# Side-chain recognition between a minibinder and an acyl carrier protein

Target, an acyl carrier protein from Burkholderiales: MRPRLFREDQQLLALAALRVDDSICEFAREFDCRKVDTWIIRAVYEQLQMRLRHLHPAFPVRADDRLKEDLFLDDDDLEMDLVHEIEERTGRSLKDFSANPCRGKVVTVSDLVLFFQAQPKAESAT

Starting design, a 66-residue minibinder: MSYVERLLEAFKAEGFPEAMRESILRYLVERLGYDPDGGESEEAREKAIEVLEFVLEQVRRARRAR

Predicted structure:
Amino acid sequence: MRPRLFREDQQLLALAALRVDDSICEFAREFDCRKVDTWIIRAVYEQLQMRLRHLHPAFPVRADDRLKEDLFLDDDDLEMDLVHEIEERTGRSLKDFSANPCRGKVVTVSDLVLFFQAQPKAESAT
Amino acid sequence: MSYVERLLEAFKAEGFPEAMRESILRYLVERLGYDPDGGESEEAREKAIEVLEFVLEQVRRARRAR
Repeated sequence: MRPRLFREDQQLLALAALRVDDSICEFAREFDCRKVDTWIIRAVYEQLQMRLRHLHPAFPVRADDRLKEDLFLDDDDLEMDLVHEIEERTGRSLKDFSANPCRGKVVTVSDLVLFFQAQPKAESAT
Repeated sequence: MSYVERLLEAFKAEGFPEAMRESILRYLVERLGYDPDGGESEEAREKAIEVLEFVLEQVRRARRAR
């Protein structure tokens, strides 16, 4: 076991212990659901929980958690697995994000939600 | 009662929900190799203690600061 991975697990377990009363409801309240698709909010929350299932069956994610520094998700996790599942669930295409105002600035979980909100819906056919 | 069991009881005394205590125990067993029946390696037991002490101390510090 790598020492850094073990220490990361300790910190995540401590976060979960401090957040025993959190639910998706607390997470969702950080967003204006009139401006942000609730389907995106749920997809991001649940897919992050799936990535953390080795520690906790329903990790209490918060909107201001930093993806790399607080949740210890590396670039491969974010670019290969997590965002692909969110794209599939939300229908928000990852083919082109050059016009996305959040491009290159996604640090927190809330940034990730807003990134997908700004992405166009995928075409059902070319 | 083993020291690991005493630490788990300390979580109960701090008011941790049973679901959270079960989640921590599952991590100790599945990822660190802890054995509730006492058959774990010394390394697994030492790592289990390290995790429990760290988490418990973080919770206690947070509660004292309030």

The site centred on a target helix bearing F6, D9, Q10, Q11, L13, A14, A16, A17 and L18. Target V20 lay in a loop beyond it, and a second stretch, R53 to P57, ran alongside. The binder covered this surface with helices 2 and 3 and the loop preceding helix 2.

All structures and binding changes were computed, not measured in the laboratory. Each design was made from, and compared with, the best one so far, called the template. Mutations always refer to the binder.

## 1. L8F/S23A

L8, in binder helix 1, had no stable contact with the target, while S23, in helix 2, hydrogen-bonded to the backbone of target L55. The double mutant scored far above the starting design and became the template. A23 packed against target H56, and F8 stayed out of the interface. Alanine may have stabilised the helix while offering a compact nonpolar contact, but an internal effect of F8 could also account for the gain.

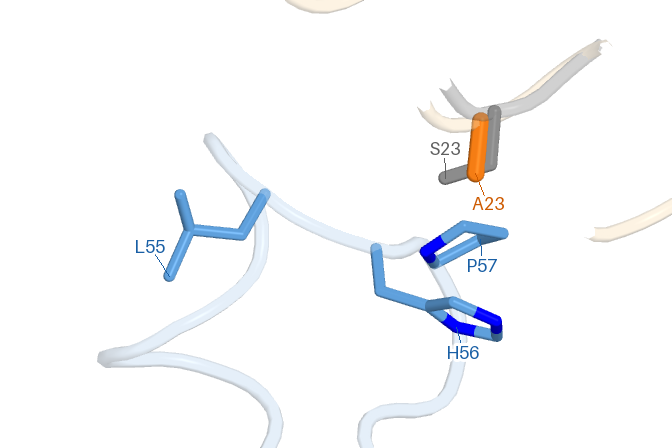
S23A beside target L55, H56 and P57, with the old side chain in gray, the new one in orange and target residues in blue. These views use one predicted model apiece and draw its polar contacts as dashes; only those that persist from model to model count as bonds in the text.

## 2. Y27T/A62R

Y27, in helix 2, hydrogen-bonded to target D9 and packed against target D9, L13 and L55. A62, in helix 3, grazed target L18. The pair was predicted to be strongly deleterious, and no reliable binding mode emerged. Threonine is probably too short to replace either the ring or its distant hydroxyl, although R62 may have contributed.

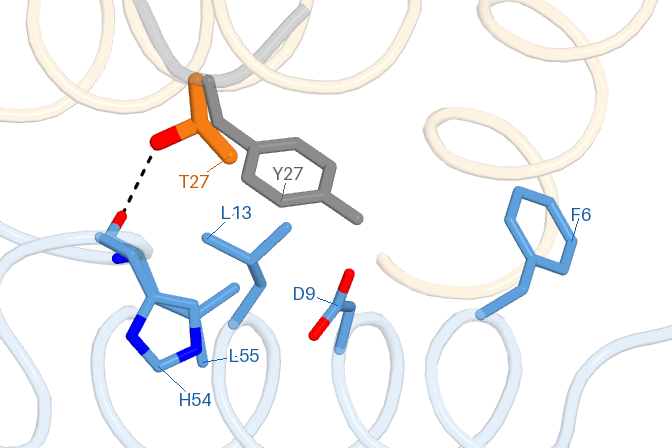
Y27T with target F6, D9, L13, H54 and L55.

## 3. P17V/V59W

Binder P17, in the loop, rested on target V20, and V59, in helix 3, lightly touched target A17 and L18. This design scored far below the template. V17 kept the contact with target V20, and W59 packed on target A17 and L18, so lost contacts did not explain the result. A less rigid loop or an oversized indole may have been responsible.

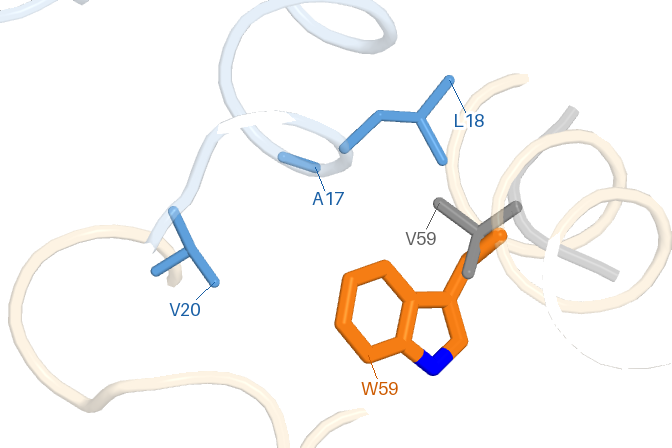
V59W with target A17, L18 and V20.

## 4. F54Q

Binder F54, in helix 3, lay across target Q10, Q11 and A14. Glutamine here was predicted to weaken binding greatly. Of those three partners, it kept only Q10. Binder E50 and V51 also lost target F6, and E50 lost its hydrogen bond to target Q10. New contacts, from binder M20 to target L13 and from binder V51 and V55 to target Q10, did not compensate. The broad ring probably helped seat helix 3, even though two of its partners were polar.

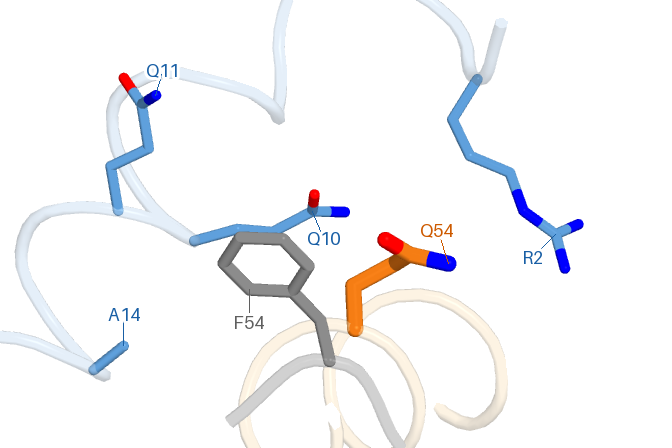
F54Q with target R2, Q10, Q11 and A14.

## 5. V59Y/A62V

Binder V59 made slight contact with target A17 and L18, and A62 with target L18. The variant was far inferior by the score. Y59 packed on target A17 and V20, V62 packed on target L18, and binder R66 formed a salt bridge with target D21. However, binder R31 lost target H54, and binder F54 lost target Q11. Added bulk at the end of helix 3 may have shifted the binder away from a better fit elsewhere.

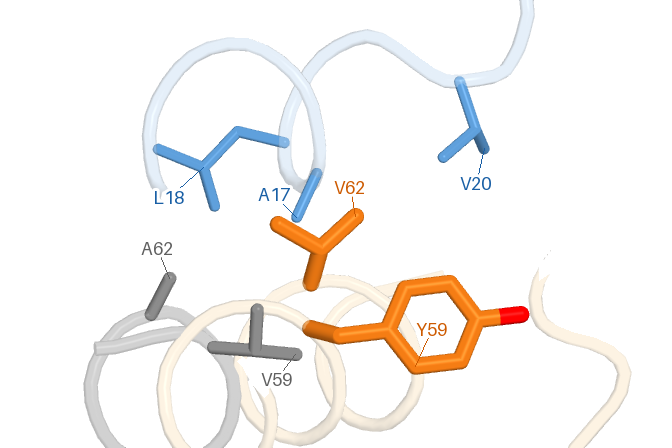
V59Y/A62V with target A17, L18 and V20.

## 6. L28M/R31E

In helix 2, L28 had no persistent target contact, and R31 packed against target H54. The pair was predicted to be beneficial and was carried into the template. E31 formed a salt bridge with target R4, while M28 remained away from the target. Replacing a positive charge with a negative one near an arginine plausibly helped, though its effect was not separated from that of M28.

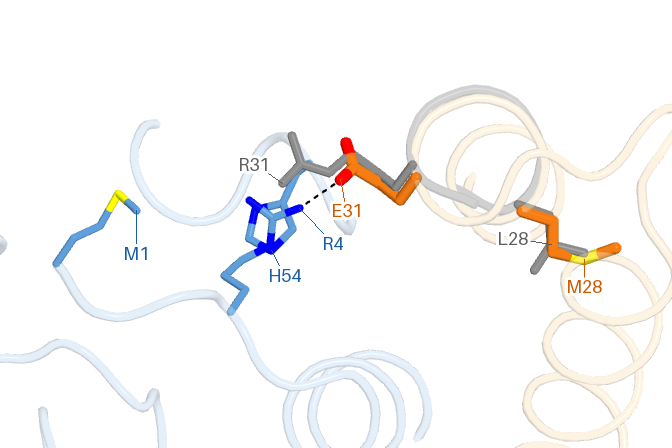
L28M/R31E with target M1, R4 and H54.

## 7. I24H/V51L

I24, in helix 2, just reached target L13, and V51, in helix 3, packed on target F6. The design scored well below the template, a large loss. Yet H24 packed on target L13, and L51 reached target F6, Q10 and L13. A polar imidazole against leucine, or crowding by the longer L51, may have outweighed the extra contact.

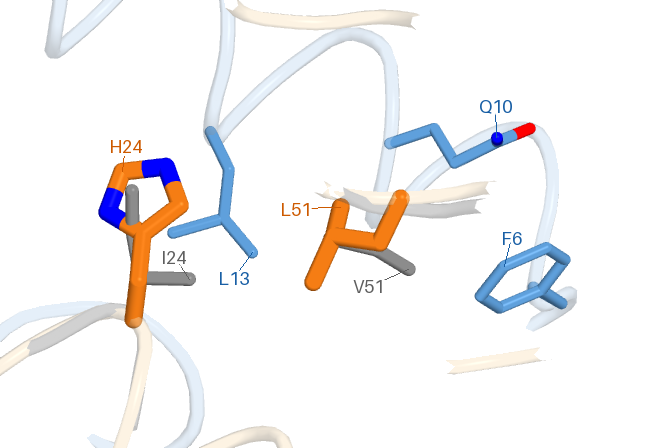
I24H/V51L with target F6, Q10 and L13.

## 8. P17M/Y27R

Binder P17 contacted target V20, while Y27 joined a hydrogen bond to target D9 with packing on target L13 and L55. The mutations were predicted to weaken binding severely, and the binder could not be placed with confidence. Arginine could in principle pair with aspartate, but its flexible, charged chain probably suited the leucines poorly. The loss of the loop proline may have added to the cost.

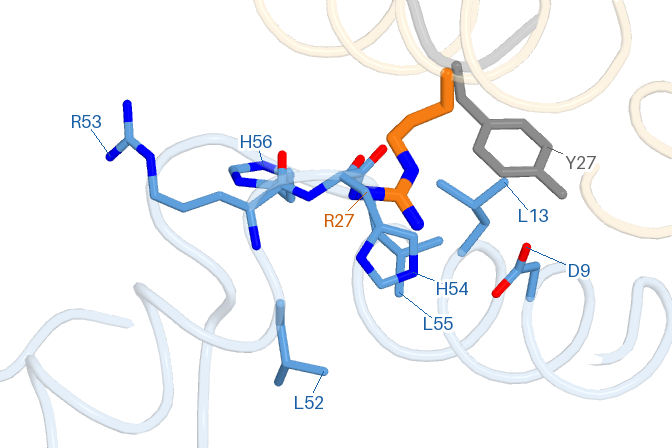
Y27R, with the variant overlaid on the earlier design's pose, beside target D9, L13 and L52 to H56.

## 9. A19E

Binder A19, in helix 2, had no regular partner on the target. Glutamate was predicted to be neutral and was not retained. E19 packed against target H56, while a salt bridge between binder E50 and target R7 disappeared. Either the two changes offset each other or neither mattered much.

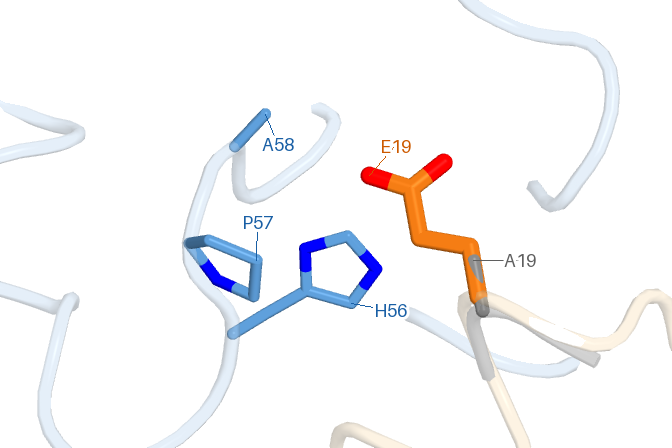
A19E with target H56, P57 and A58.

## 10. Y3R

Y3, in binder helix 1, made no lasting contact with the target. The mutant scored about level with the template, which was kept. R3 also lay outside the interface, which probably explained the tolerance. The bridge from binder E50 to target R7 again vanished, suggesting that it contributed little.

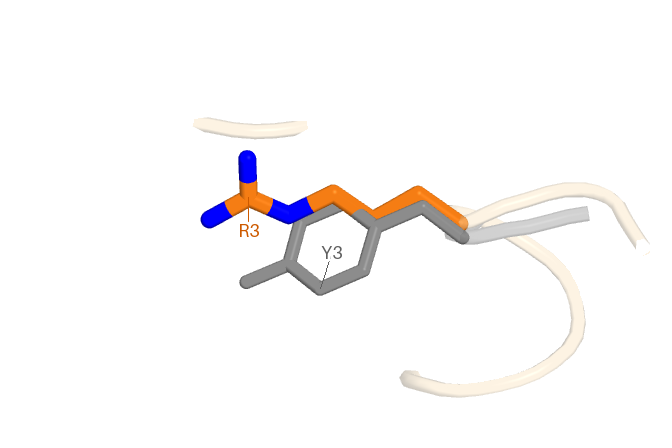
Y3R, with no target residue near enough to be drawn.

## 11. E50I/F54M

E50, in helix 3, packed on target F6, paired with target R7 and hydrogen-bonded to target Q10. Binder F54 covered target Q10, Q11 and A14. This combination was predicted to be highly deleterious and gave no dependable model of the complex. Isoleucine could not make the polar contacts, and methionine lacked the flat ring; either loss might have unseated the helix.

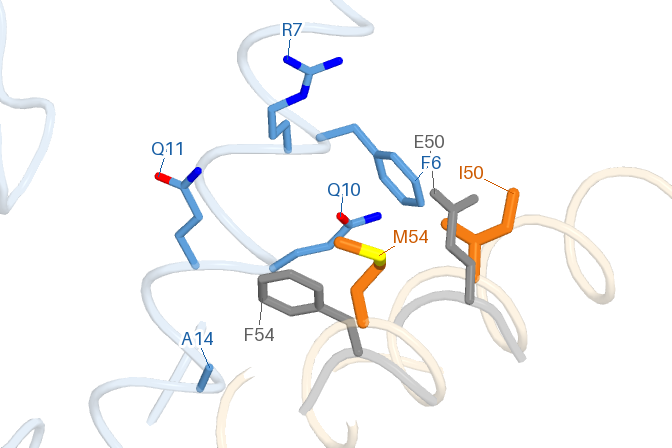
E50I/F54M with target F6, R7, Q10, Q11 and A14.

## 12. E50N/V59R

Binder E50 engaged target F6, R7 and Q10, and V59 packed on target A17 and L18. The design was greatly inferior by the score, with no well-defined pose. Asparagine is shorter than glutamate and uncharged, while arginine would bring a large charged group to a nonpolar patch. Either could have been the cause.

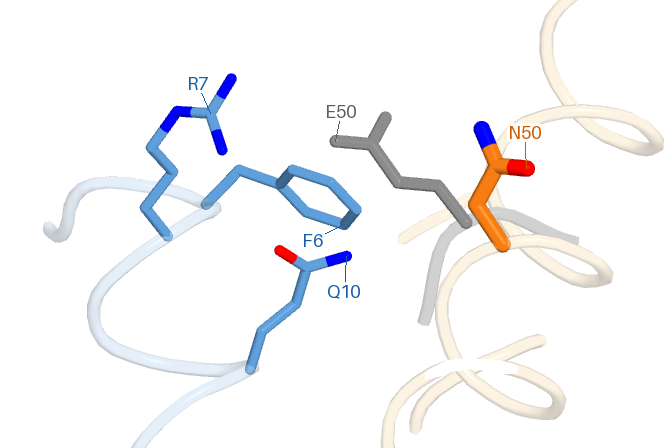
E50N with target F6, R7 and Q10.

## 13. E50A/V55L

Binder E50 again began with its contacts to target F6, R7 and Q10, while binder V55, in helix 3, sat on target L13 and A14. The pair scored far below the template, and the binder's placement was uncertain. Alanine removed most of the side chain at 50, and leucine may have been too long for the space at 55.

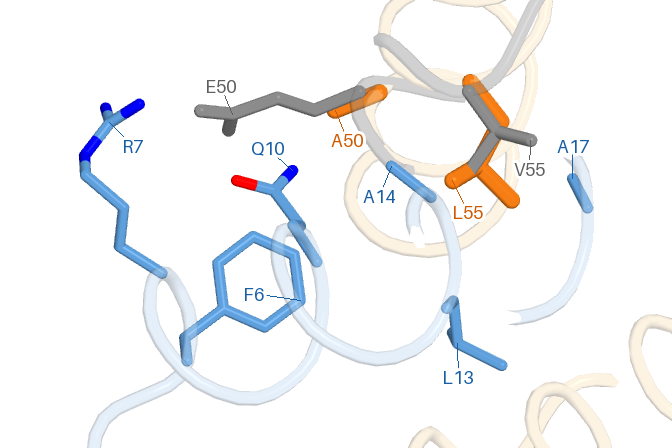
E50A/V55L with target F6, R7, Q10, L13, A14 and A17.

## 14. F16M

Binder F16, in the loop, packed on target A17. Methionine was predicted to strengthen binding, and this design became the template. M16 reached both target A17 and V20, although binder V59 lost its contact with target A17. The flexible chain probably followed this small nonpolar patch better than a rigid ring did. As a lone mutation, F16M could be credited with the gain.

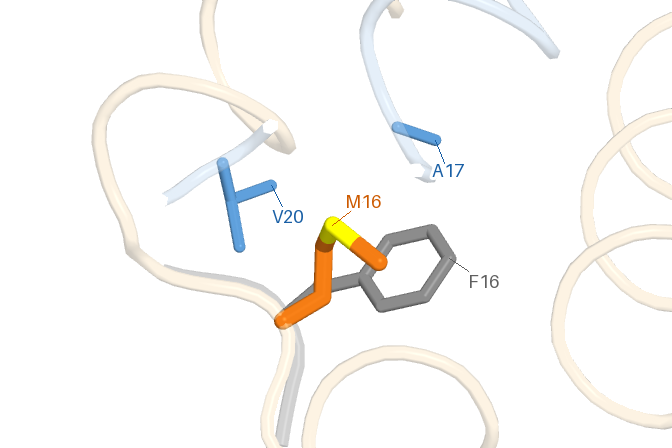
F16M with target A17 and V20.

## 15. V51Q/V55L

Binder V51 packed on target F6, and binder V55 on target L13 and A14. Replacing both was predicted to be strongly deleterious, leaving no credible binding mode. Glutamine would put a polar amide against the aromatic ring. V55L had now appeared in two poorly scoring designs, but never alone, so crowding at 55 remained an inference.

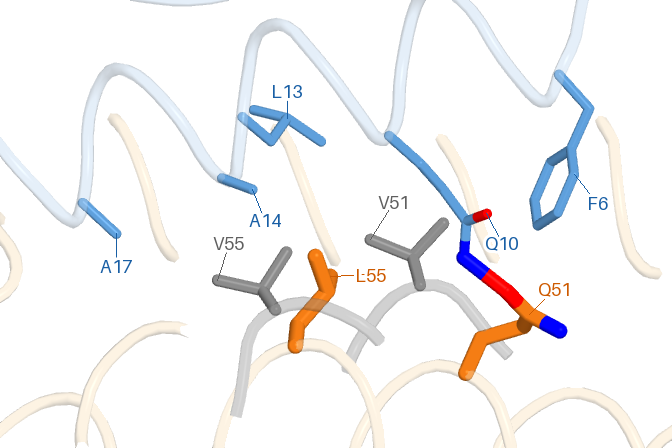
V51Q/V55L with target F6, Q10, L13, A14 and A17.

## 16. I24F/V55K

Binder I24 brushed target L13, and binder V55 lay against target L13 and A14. The variant was far inferior by the score and could not be reliably positioned. Lysine would likely bury a charge on a nonpolar surface, and phenylalanine may have overfilled the space between the helices.

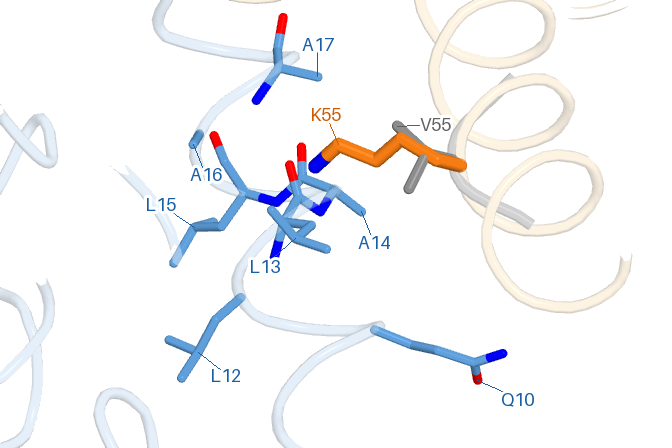
V55K, with the variant overlaid on the earlier design's pose, beside target Q10 and L12 to A17.

## 17. V59P

Binder V59 had only glancing contact with target A17 and L18. Proline was predicted to weaken binding sharply. P59 packed on target L18, and binder M20 gained target L13, changes that did not explain the loss. Proline lacks the backbone NH needed for helical hydrogen bonding and probably distorted helix 3. Bulk alone, therefore, could not account for every result at this position.

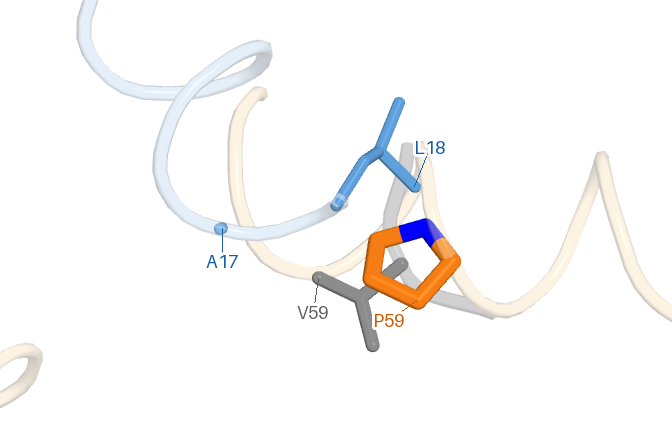
V59P with target A17 and L18.

## 18. P17V/Y27F

Binder P17 rested on target V20, and Y27 hydrogen-bonded to target D9 while packing on target L13 and L55. The design scored far below the template. The binder adopted a different pose, with F27 on target L13 and A14 and V17 no longer in steady contact. The tyrosine hydroxyl may have fixed the binder's register, but P17V, also present in design 3, could have been responsible.

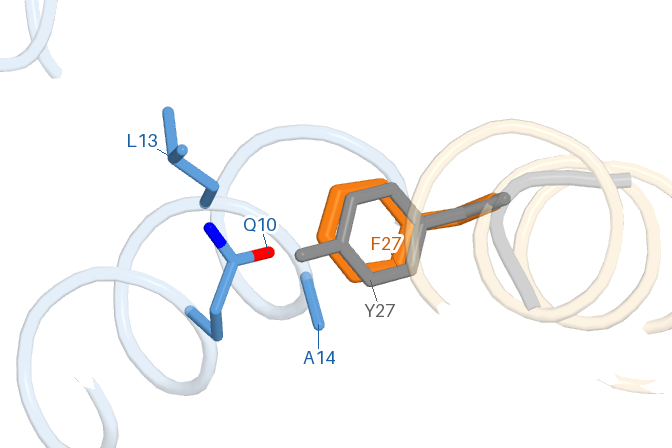
Y27F, with the old binder overlaid on the new pose, beside target Q10, L13 and A14.

## 19. Y27L/V59M

Binder Y27 spanned target D9, L13 and L55, while V59 skimmed target A17 and L18. The pair was predicted to be severely deleterious, and no convincing pose was found. Leucine kept nonpolar character but offered neither ring nor hydroxyl, and the longer methionine may have fitted poorly at 59.

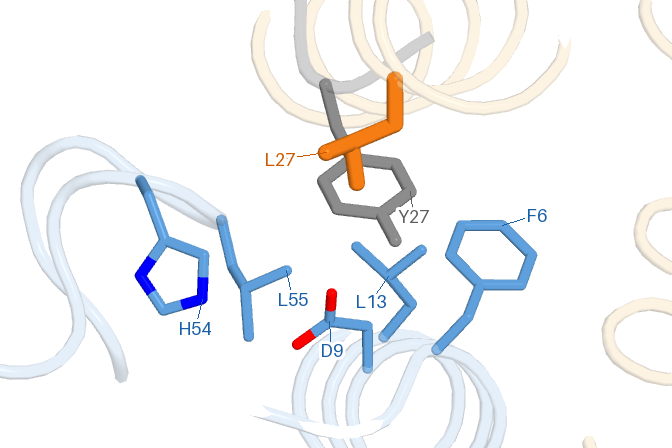
Y27L with target F6, D9, L13, H54 and L55.

## What the target asks of a binder

The best sequence was that of design 14: MSYVERLFEAFKAEGMPEAMREAILRYMVEELGYDPDGGESEEAREKAIEVLEFVLEQVRRARRAR

It carried L8F/F16M/S23A/L28M/R31E, scored far above the starting design and had a confidently predicted interface.

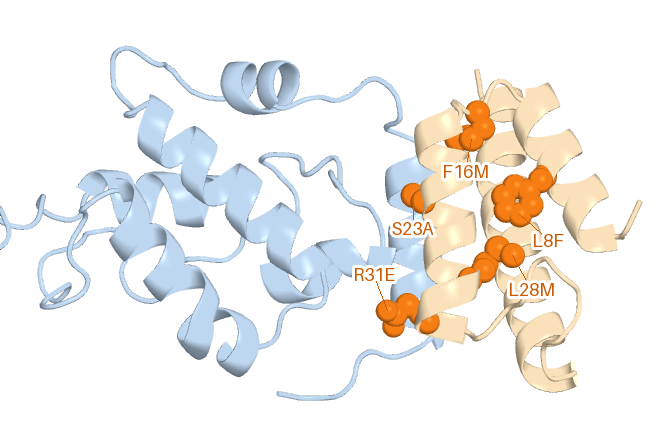
The final complex, with the target in pale blue, the binder in pale orange and side chains that differ from the start as orange spheres.

The predictions favored close, mostly nonpolar packing along the target helix, supported by two binder aromatics. Y27 covered target L13 and L55 and hydrogen-bonded to target D9, while F54 spanned target Q10, Q11 and A14. Compact binder valines suited position 51, against target F6, and position 55, against target L13 and A14. Binder L32, K47 and E50 also surrounded target F6. Every design that replaced E50 scored far lower, although its salt bridge seemed dispensable.

At the edges, the predictions favored flexible, nonpolar M16 beside binder P17 and M20, over the patch around target A17 and V20. They also favored small A23 against target H56 and acidic E31 facing target R4, though each arrived with a second mutation away from the interface.

The predictions argued against a polar replacement for binder F54 and proline at 59. They also disfavored losing binder Y27 or P17, or placing larger or polar residues at 24, 51, 55 and 59, but that evidence came from paired mutations. Additional contacts alone did not reliably improve predicted binding.